# Mutating a minibinder against a Wohlfahrtiimonas DUF3553 domain-containing protein

Target sequence: MHYKKGDKVKHPKQEAWGIGLVLEDQRDDKVHILFEHAGQKLLSVQFCSPVKVDVDDSHLVMNQPLAERFLSLCPKGVKDPKFMKAVAAYRALSDQAQTELNEVDVRAWLKRGEAQMIIAHLVTLLQSAPKGLIKAPATVIKAIEKGNAHEFATLWCDVVYGNEDEWPEDWTALAELLSELGIHQWSVITSLIALMKPMQWMIVMPKALESIAPLFGMTLHLKDDLALSDYDAALALAAKVKLNAQSEGIELYDMIDIAVYIGLCAKA

Starting binder sequence: MRRKLEPMSYSNKVMARALVKDFYEINGRDDYTEEELQSILERLYEDFSSVDDILDYAREEFGGPDGPYVLLMKYLEEIENE

Folding the sequences together gives this model.
């Protein structure tokens, strides 16, 4: 069975996905399809055969695929100066964070009752952040500085350096503390973690993620209570973005790459 | 199977679950239960340290973009033979 660019299809089992538009001529066993209600999918015809339909396309709204947006902005892909410059800024900040807030120093400061050293470094990171992914206004900085330094630093350390089995409880405790301080920015809580471990955690800008999520069949609403289930959804979207980019020859190395990629594509 | 050096992090477990579910869903597979899906995930968590390790191994071992799916089917077959 052969699919050509421009063919209209329906998924044989996913009726709720709506009408699909084949984005390119079929290659081997794979067909790229943009579905009205499920976004961009790469289907293996070995395991499902989309059903061709005869539909007037004058009423279909088709979004530009994410990789096409990226390549229109960054024609050289991940080697494009625009992409490399944006990533380099956050990578430099991440390197600084890992150096200055290494586990040995952090635990020593906590043991000696010097949690204010940790707070000072965290504030400096937020204040040094390049514009884009991290939004930490002066009111947020002051709220962190006026809080209980030992409590904040302990909860942050538990999330970054604690036992992975307890991570859900540790995240929740930190998110609750931030809420008590009046801090509701996803980019604040996630940057304090992601800069320390950029292979594992992503900086979250809600509007960028919410805008591109429909392309992947997702609806995200990242709420002000900083719930772990919302962060899980953000990470799930990041994984889908990474896999889709890889299928288009765009290799995103770490979560900084993914966040910058999403941020650029959301603006296009 | 490839032996890992480090336990898989919480974030990689979340991402791996999303990829496995998405890959099976879009390929029209409905021949396993949620219990079987969770068993596949637990084996992935045991065998690999990250989503990158899963993707790299599957690409190297089974070739092409459907390598991750081939890997998942091998786990399912092993579970069914228990």
């Amino acid at each position: 069975m052969h699919y050509k660019k421009g063919d209209k299809v329906k998924h044989p089992k996913q009726e709720a996905w709506g009408i699909g538009l084949v984005l390119e001529d079929q290659r081997d066993d794979k067909v790229h399809i943009l579905f009205e209600h499920a976004g961009q999918k790469l289907l293996s015809v070995q395991f499902c055969s989309p059903v061709k339909v005869d539909v007037d396309d004058s009423h279909l709204v088709m979004n530009q695929p994410l990789a096409e947006r990226f390549l229109s902005l960054c024609p050289k892909g991940v080697k494009d100066p625009k992409f490399m410059k944006a990533v380099a800024a956050y990578r430099a900040l991440s390197d600084q964070a890992q150096t200055e807030l290494n586990e040995v120093d952090v635990r020593a400061w906590l043991k000696r009752g010097e949690a204010q050293m940790i707070i000072a470094h965290l504030v400096t990171l937020l204040q040094s952040a390049p514009k884009g992914l991290i939004k930490a206004p002066a009111t947020v900085i002051k709220a962190i500085e006026k809080g209980n330094a030992h409590e904040f630093a302990t909860l942050w350390c538990d999330v970054v350096y604690g036992n992975e089995d307890e991570w859900p409880e540790d995240w929740t405790a930190l998110a609750e503390l931030l809420s008590e301080l009046g801090i509701h920015q996803w980019s604040v809580i996630t940057s304090l973690i992601a800069l320390m471990k950029p292979m594992q955690w992503m900086i979250v800008m809600p509007k960028a993620l919410e805008s591109i999520a429909p392309l992947f069949g997702m609806t995200l609403h990242l709420k002000d209570d900083l719930a772990l289930s919302d962060y899980d959804a953000a990470l799930a979207l990041a994984a889908k973005v990474k896999l889709n980019a890889q299928s288009e020859g765009i290799e995103l190395y770490d979560m900084i790459d993914i966040a910058v990629y999403i941020g650029l594509c959301a603006k296009a | 199977m490839r032996r890992k050096l480090e336990p898989m992090s919480y974030s990689n477990k979340v991402m791996a679950r999303a990829l496995v579910k998405d890959f099976y869903e879009i390929n029209g597979r409905d021949d396993y239960t949620e219990e079987e899906l969770q068993s596949i995930l637990e084996r992935l968590y045991e065998d690999f340290s990250s989503v990158d390790d899963i993707l790299d191994y599957a690409r190297e071992e089974f070739g092409g973009p459907d390598g991750p799916y081939v890997l998942l089917m091998k786990y399912l077959e092993e579970i069914e033979n228990e």

All structures and effects described here came from prediction rather than measurement, and may not reflect real binding.

## The binder's first helix and the following loop

Step 1 applied Tyr10Val + Gly28Glu to the starting binder, the initial reference. Tyr10, in helix 1, had rested against the target's Trp167, Pro168, Leu228 and Asp232, with a hydrogen bond to Asp232 and a backbone hydrogen bond to Glu164. The backbone of Gly28, in the following loop, had bonded to the target's Lys13.

The variant, modelled with the target, was seemingly a far weaker binder, and no reliable pose emerged. Valine probably left much of the tyrosine's site empty, though replacing a flexible glycine could also have strained the loop.

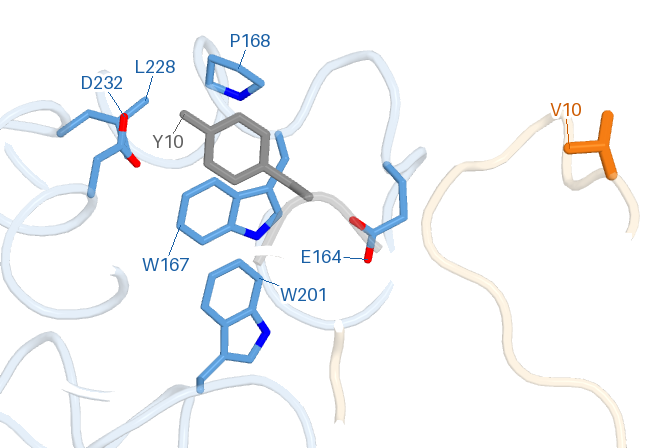
Tyr10Val laid onto the reference pose, with the old side chain gray, the new one orange and target residues, including Trp167, Pro168 and Asp232, blue. Each close-up shows one of several predicted models, with close polar atoms joined by dashes; the text counts only contacts that most of the models share.

Step 2 tried Tyr10Ile + Glu25Met. Tyr10 had the same contacts as before, and the binder's Glu25, further along helix 1, had leaned on the target's Trp17.

Relative to the reference, the pair made a much poorer predicted binder, which could not be placed with confidence. Isoleucine is greasy but has neither a flat ring nor a hydroxyl, a plausible cause, although the methionine's share was unknown.

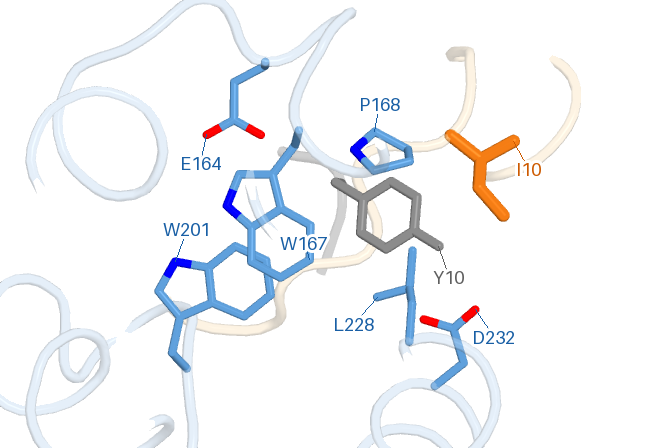
Tyr10Ile laid onto the reference pose, near the target's Trp167, Leu228 and Asp232.

Step 3 combined Tyr10Phe + Asp30Glu. The binder's Tyr10 had hydrogen-bonded to the target's Asp232, and its loop residue Asp30 had formed a salt bridge with the target's Lys13.

Predicted binding was sharply down, again without a trustworthy pose. Phenylalanine keeps the ring and drops only the hydroxyl, which suggested that the bond to Asp232 mattered. The longer acid at position 30 remained another possible cause.

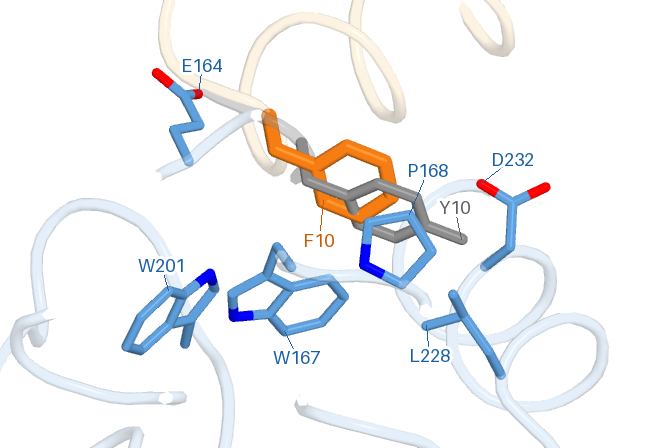
Tyr10Phe, with the target's Glu164, Trp167, Trp201 and Asp232 around it.

Step 4 introduced Ser11Ala + Ile26Val, both in helix 1. Ser11 had touched the target's Gln200 and hydrogen-bonded to its backbone. Ile26 had packed against the target's Trp17, Lys41 and Leu43, with a backbone bond to His11.

These mutations were expected to strengthen the complex, and the variant became the reference. Ala11 still touched Gln200 without the hydrogen bond, Val26 kept all the isoleucine's partners, and the binder's Asp22 lost its salt bridge to the target's Lys240. The contacts did not explain the gain. Alanine's preference for helices may have helped, but neither mutation was tested alone.

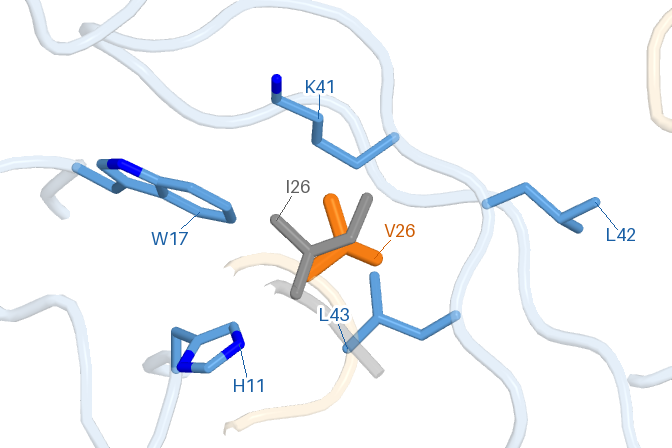
Ile26Val beside the target's His11, Trp17, Lys41 and Leu43.

## Helices 1 and 3 and the loop before helix 4

Step 5 made Tyr10Gln + Asp22Ser + Leu55Asn. Tyr10 had occupied its usual site, Asp22 had paired with the target's Lys41, and Leu55, in helix 3, had only grazed the target's Leu243 and Gln246.

With these applied, the modelled interaction weakened greatly and had no dependable geometry. Glutamine can form hydrogen bonds but offers no aromatic surface, and serine removed a charge opposite a lysine. Either loss could have contributed, as could the polar replacement for Leu55.

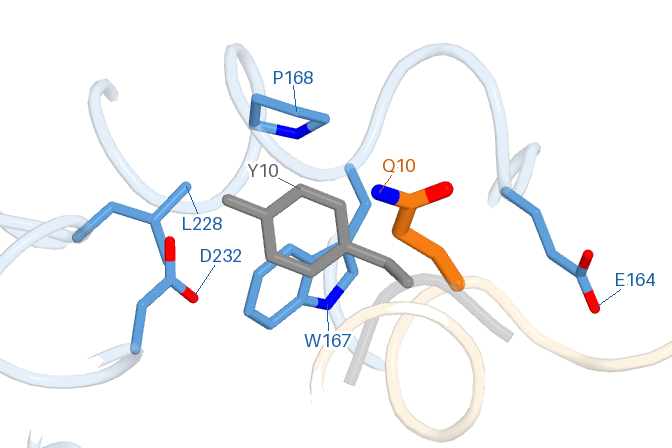
Tyr10Gln among the target's Glu164, Trp167, Pro168, Leu228 and Asp232.

Step 6 tested Glu25Ala + Leu55Thr + Asp66Glu. Glu25 had brushed the target's His11, Gln14 and Trp17, and Leu55 its Leu243 and Gln246. Asp66, in the loop before helix 4, had formed a salt bridge with the target's Lys30.

In the model, this variant seemed about equal as a binder, so the reference stayed. Ala25 made a backbone bond to His11, Thr55 had no consistent partner, and Glu66 lay against the target's Leu42 instead of pairing with Lys30. The binder's Leu19 also lost contact with the target's Ala239 and Leu243. These positions seemed tolerant, unless gains and losses had cancelled.

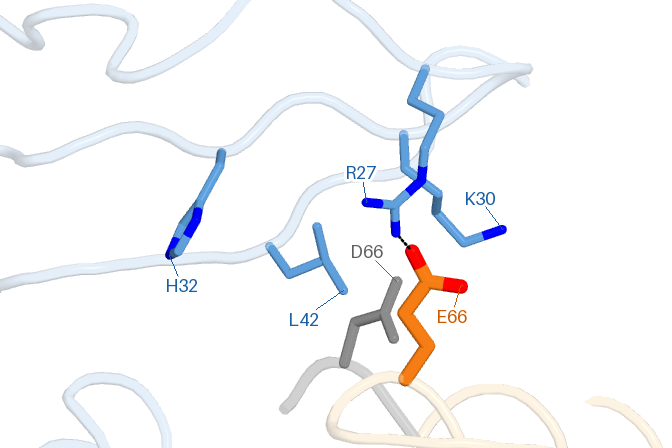
Asp66Glu near the target's Arg27, Lys30, His32 and Leu42.

Step 7 enlarged two helix 1 residues with Ala11Phe + Ala18Ile. Ala11 had sat against the target's Gln200, and Ala18 against its Ala236.

Compared with the reference, the result was a poorer predicted binder. Phe11 additionally reached the target's Leu235, Ala238, Ala239, Met255 and Ile258, and Ile18 reached Lys240. However, the pose shifted, and the binder's Tyr10 lost its packing against the target's Pro168, Leu228 and Asp232 while picking up Leu235. The added bulk probably displaced the helix, so that the new hydrophobic contacts came at the tyrosine's expense.

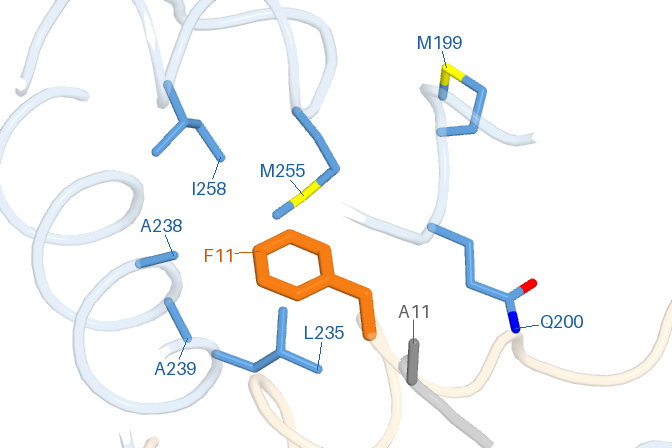
Ala11Phe with the target's Gln200, Leu235, Ala239, Met255 and Ile258.

Step 8 made Tyr10Leu alone, replacing the ring that had lain against the target's Trp167, Pro168 and Leu228 and the hydroxyl facing Asp232.

Computed binding fell steeply, and the binder found no convincing position. With no accompanying mutation, the loss belonged to position 10. A sizeable hydrophobic side chain was evidently not enough, and the site probably needed tyrosine's combination of reach, flat surface and polar tip.

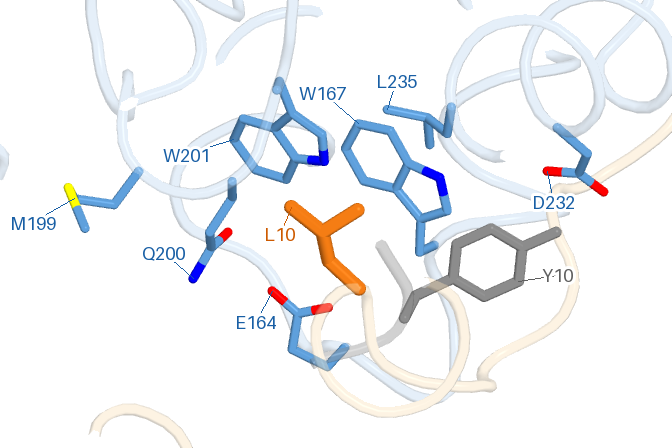
Tyr10Leu laid onto the reference pose, near the target's Trp167, Trp201, Asp232 and Leu235.

## Polar positions around the interface

Step 9 was Arg59Asn, in helix 3. In the reference, the arginine had made only glancing contact with the target's Gln246 and Glu251.

The mutation was expected to weaken the complex and was not kept. Asn59 just grazed Gln246 and no longer reached Glu251. Such faint contacts explained little, but asparagine is short and relatively unfavorable in helices, and either property might have counted.

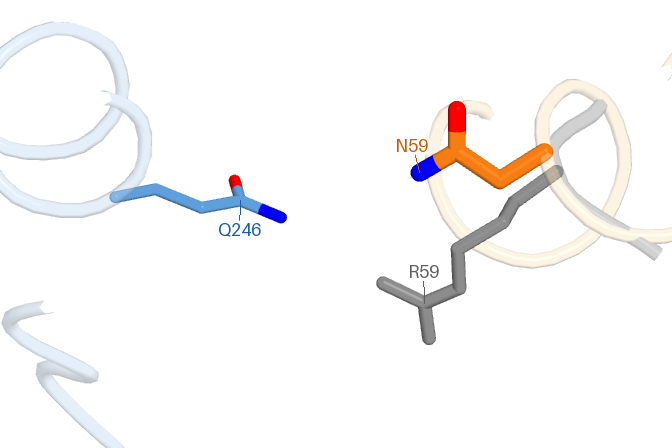
Arg59Asn beside the target's Gln246, with the old binder laid onto the new pose.

Step 10 was Val70Asp, in helix 4, where the valine had made no lasting contact with the target.

When it was applied, the predicted interaction strengthened, and the variant became the reference. Asp70 formed a salt bridge with the target's Lys30. Elsewhere, the binder's Asp52 settled against the target's Lys242, and its Asp56 came near the similarly charged Glu251. The likeliest reason for the gain was that an idle hydrophobic residue had become a charge partner for the lysine.

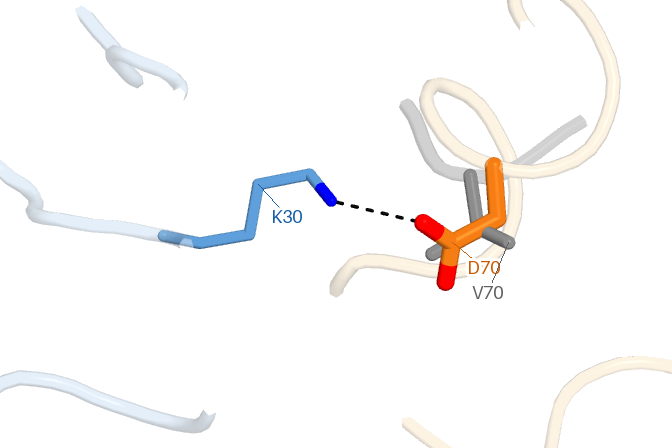
Val70Asp and the target's Lys30.

Step 11 was Ser9Thr, in the loop just before helix 1, where the serine had touched the target's Gln200.

The modelled variant appeared no different in binding strength and was not carried forward. Thr9 touched the target's Glu164 as well as Gln200. The binder's Tyr69 gained contact with the target's Lys30 and Ser44, and its Asp56 moved away from Glu251. There was apparently room for an extra methyl group, but little benefit from it.

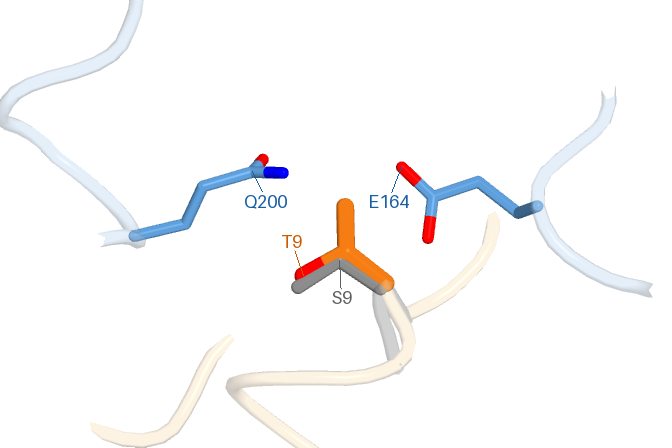
Ser9Thr with the target's Glu164 and Gln200.

## Helix 1 together with helices 3 and 4

Step 12 brought together Tyr10Leu + Ala18Val + Val26Leu. Tyr10 had retained its contacts around the target's Trp167 and Asp232. Ala18 had faced the target's Ala236, and Val26 its Lys41 and Leu43.

Against the reference, this was predicted to be a far poorer binder, with no credible pose. Tyr10Leu had caused a similar loss by itself, so the step showed little about the other mutations beyond their not compensating.

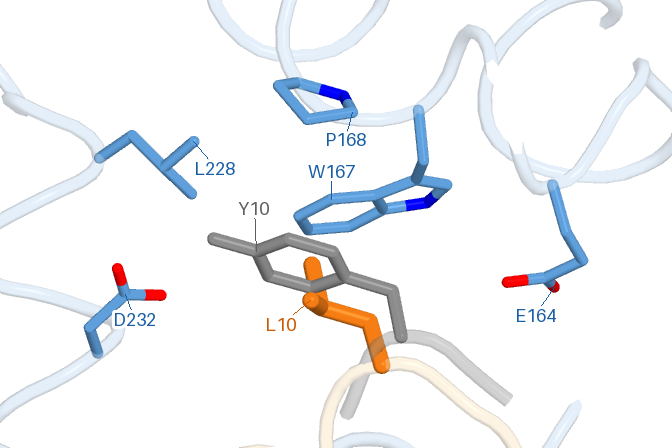
Tyr10Leu laid onto the reference pose, with the target's Glu164, Trp167, Pro168, Leu228 and Asp232.

Step 13 used Tyr10Ser + Ala11Phe + Asp66Gly. Tyr10 had sat as before, and Ala11 had touched the target's Gln200. Asp66 had paired with the target's Arg27 and rested against its Lys30 and Leu42.

Predicted binding dropped heavily, and the placement was uncertain. Serine has a hydroxyl but is presumably too short to put it where tyrosine did. A phenylalanine next door did not substitute for the missing ring, and losing Asp66 may have added to the cost.

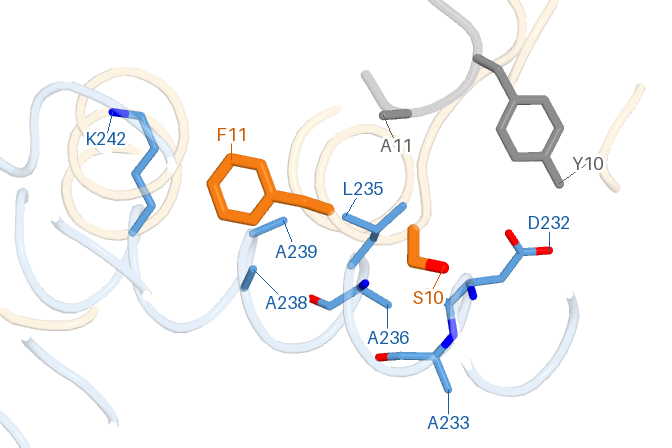
Tyr10Ser + Ala11Phe laid onto the reference pose, near the target's Asp232, Leu235, Ala236 and Ala239.

Step 14 applied Glu25Ile + Arg59Glu + Pro68Leu. Glu25 had lightly touched the target's Trp17 and Lys41. Arg59 had formed a salt bridge with the target's Glu251 in this reference, and Pro68, in helix 4, had contacted its Leu243.

The combination was expected to strengthen the complex and became the reference. Ile25 packed against Gln14 and Trp17, Leu68 kept the Leu243 contact, and Glu59 hydrogen-bonded to Gln246 despite lying near the negative Glu251. The binder's Ala11, Val51 and Asp66 also gained contacts with the target's Leu235, Lys242 and Lys30, respectively. Isoleucine plausibly suited the tryptophan's nonpolar face, and replacing proline may have steadied the helix, but no mutation could be credited individually.

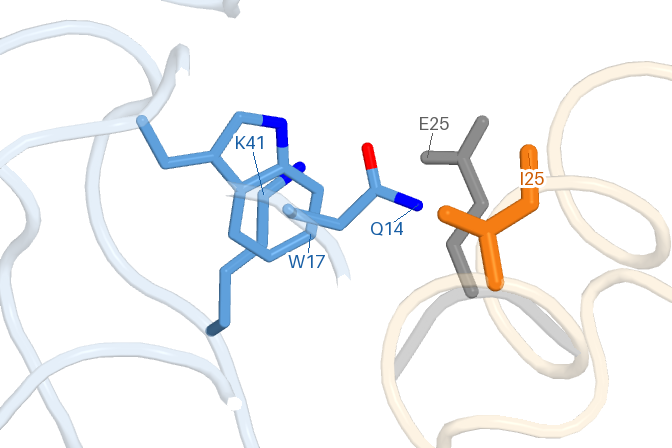
Glu25Ile next to the target's Gln14, Trp17 and Lys41.

## What the predictions favored on this target

The best design came from step 14 and carried Ser11Ala + Glu25Ile + Ile26Val + Arg59Glu + Pro68Leu + Val70Asp. Its interface was modelled with confidence, and its predicted binding was far better than the starting binder's.

Final binder sequence: MRRKLEPMSYANKVMARALVKDFYIVNGRDDYTEEELQSILERLYEDFSSVDDILDYAEEEFGGPDGLYDLLMKYLEEIENE

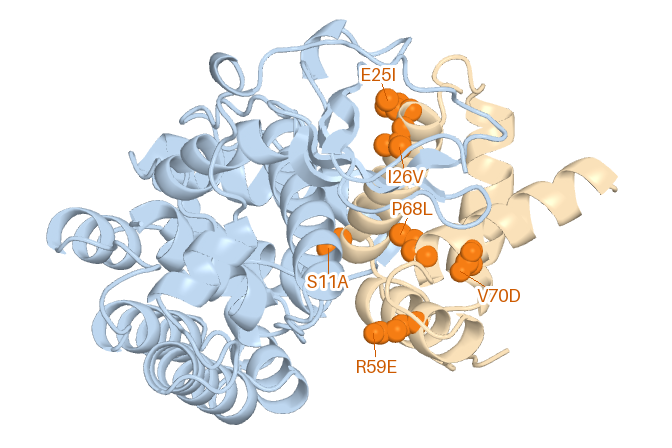
The final complex, with the target pale blue, the binder pale orange and side chains that differ from the start as orange spheres.

Above all, the predictions favored tyrosine at binder position 10, packed against the target's Trp167, Pro168 and Leu228 and hydrogen-bonded to Asp232. Every variant replacing it lost a reliable pose, although only leucine was tested alone. Small residues suited binder positions 11 and 18, while Val14, Met15 and Leu19, never varied, covered the target helix from Asp232 to Leu243.

Further along, the best model placed branched hydrophobic residues at binder positions 25 and 26 against the target's Trp17, and leucine at 68 against its Leu243. Acidic binder residues met target lysines: Asp22 with Lys41 and Lys240, Asp30 with Lys13, Asp52 with Lys242, and Asp66 and Asp70 with Lys30. Of these, only Asp70 had its benefit isolated. Binder position 59 accommodated arginine or glutamate near the target's Gln246.

The predictions argued against replacing the binder's Tyr10, enlarging positions 11 and 18 together, and placing asparagine at 59. Extra contacts did not pay when they came with a shift that unseated the tyrosine.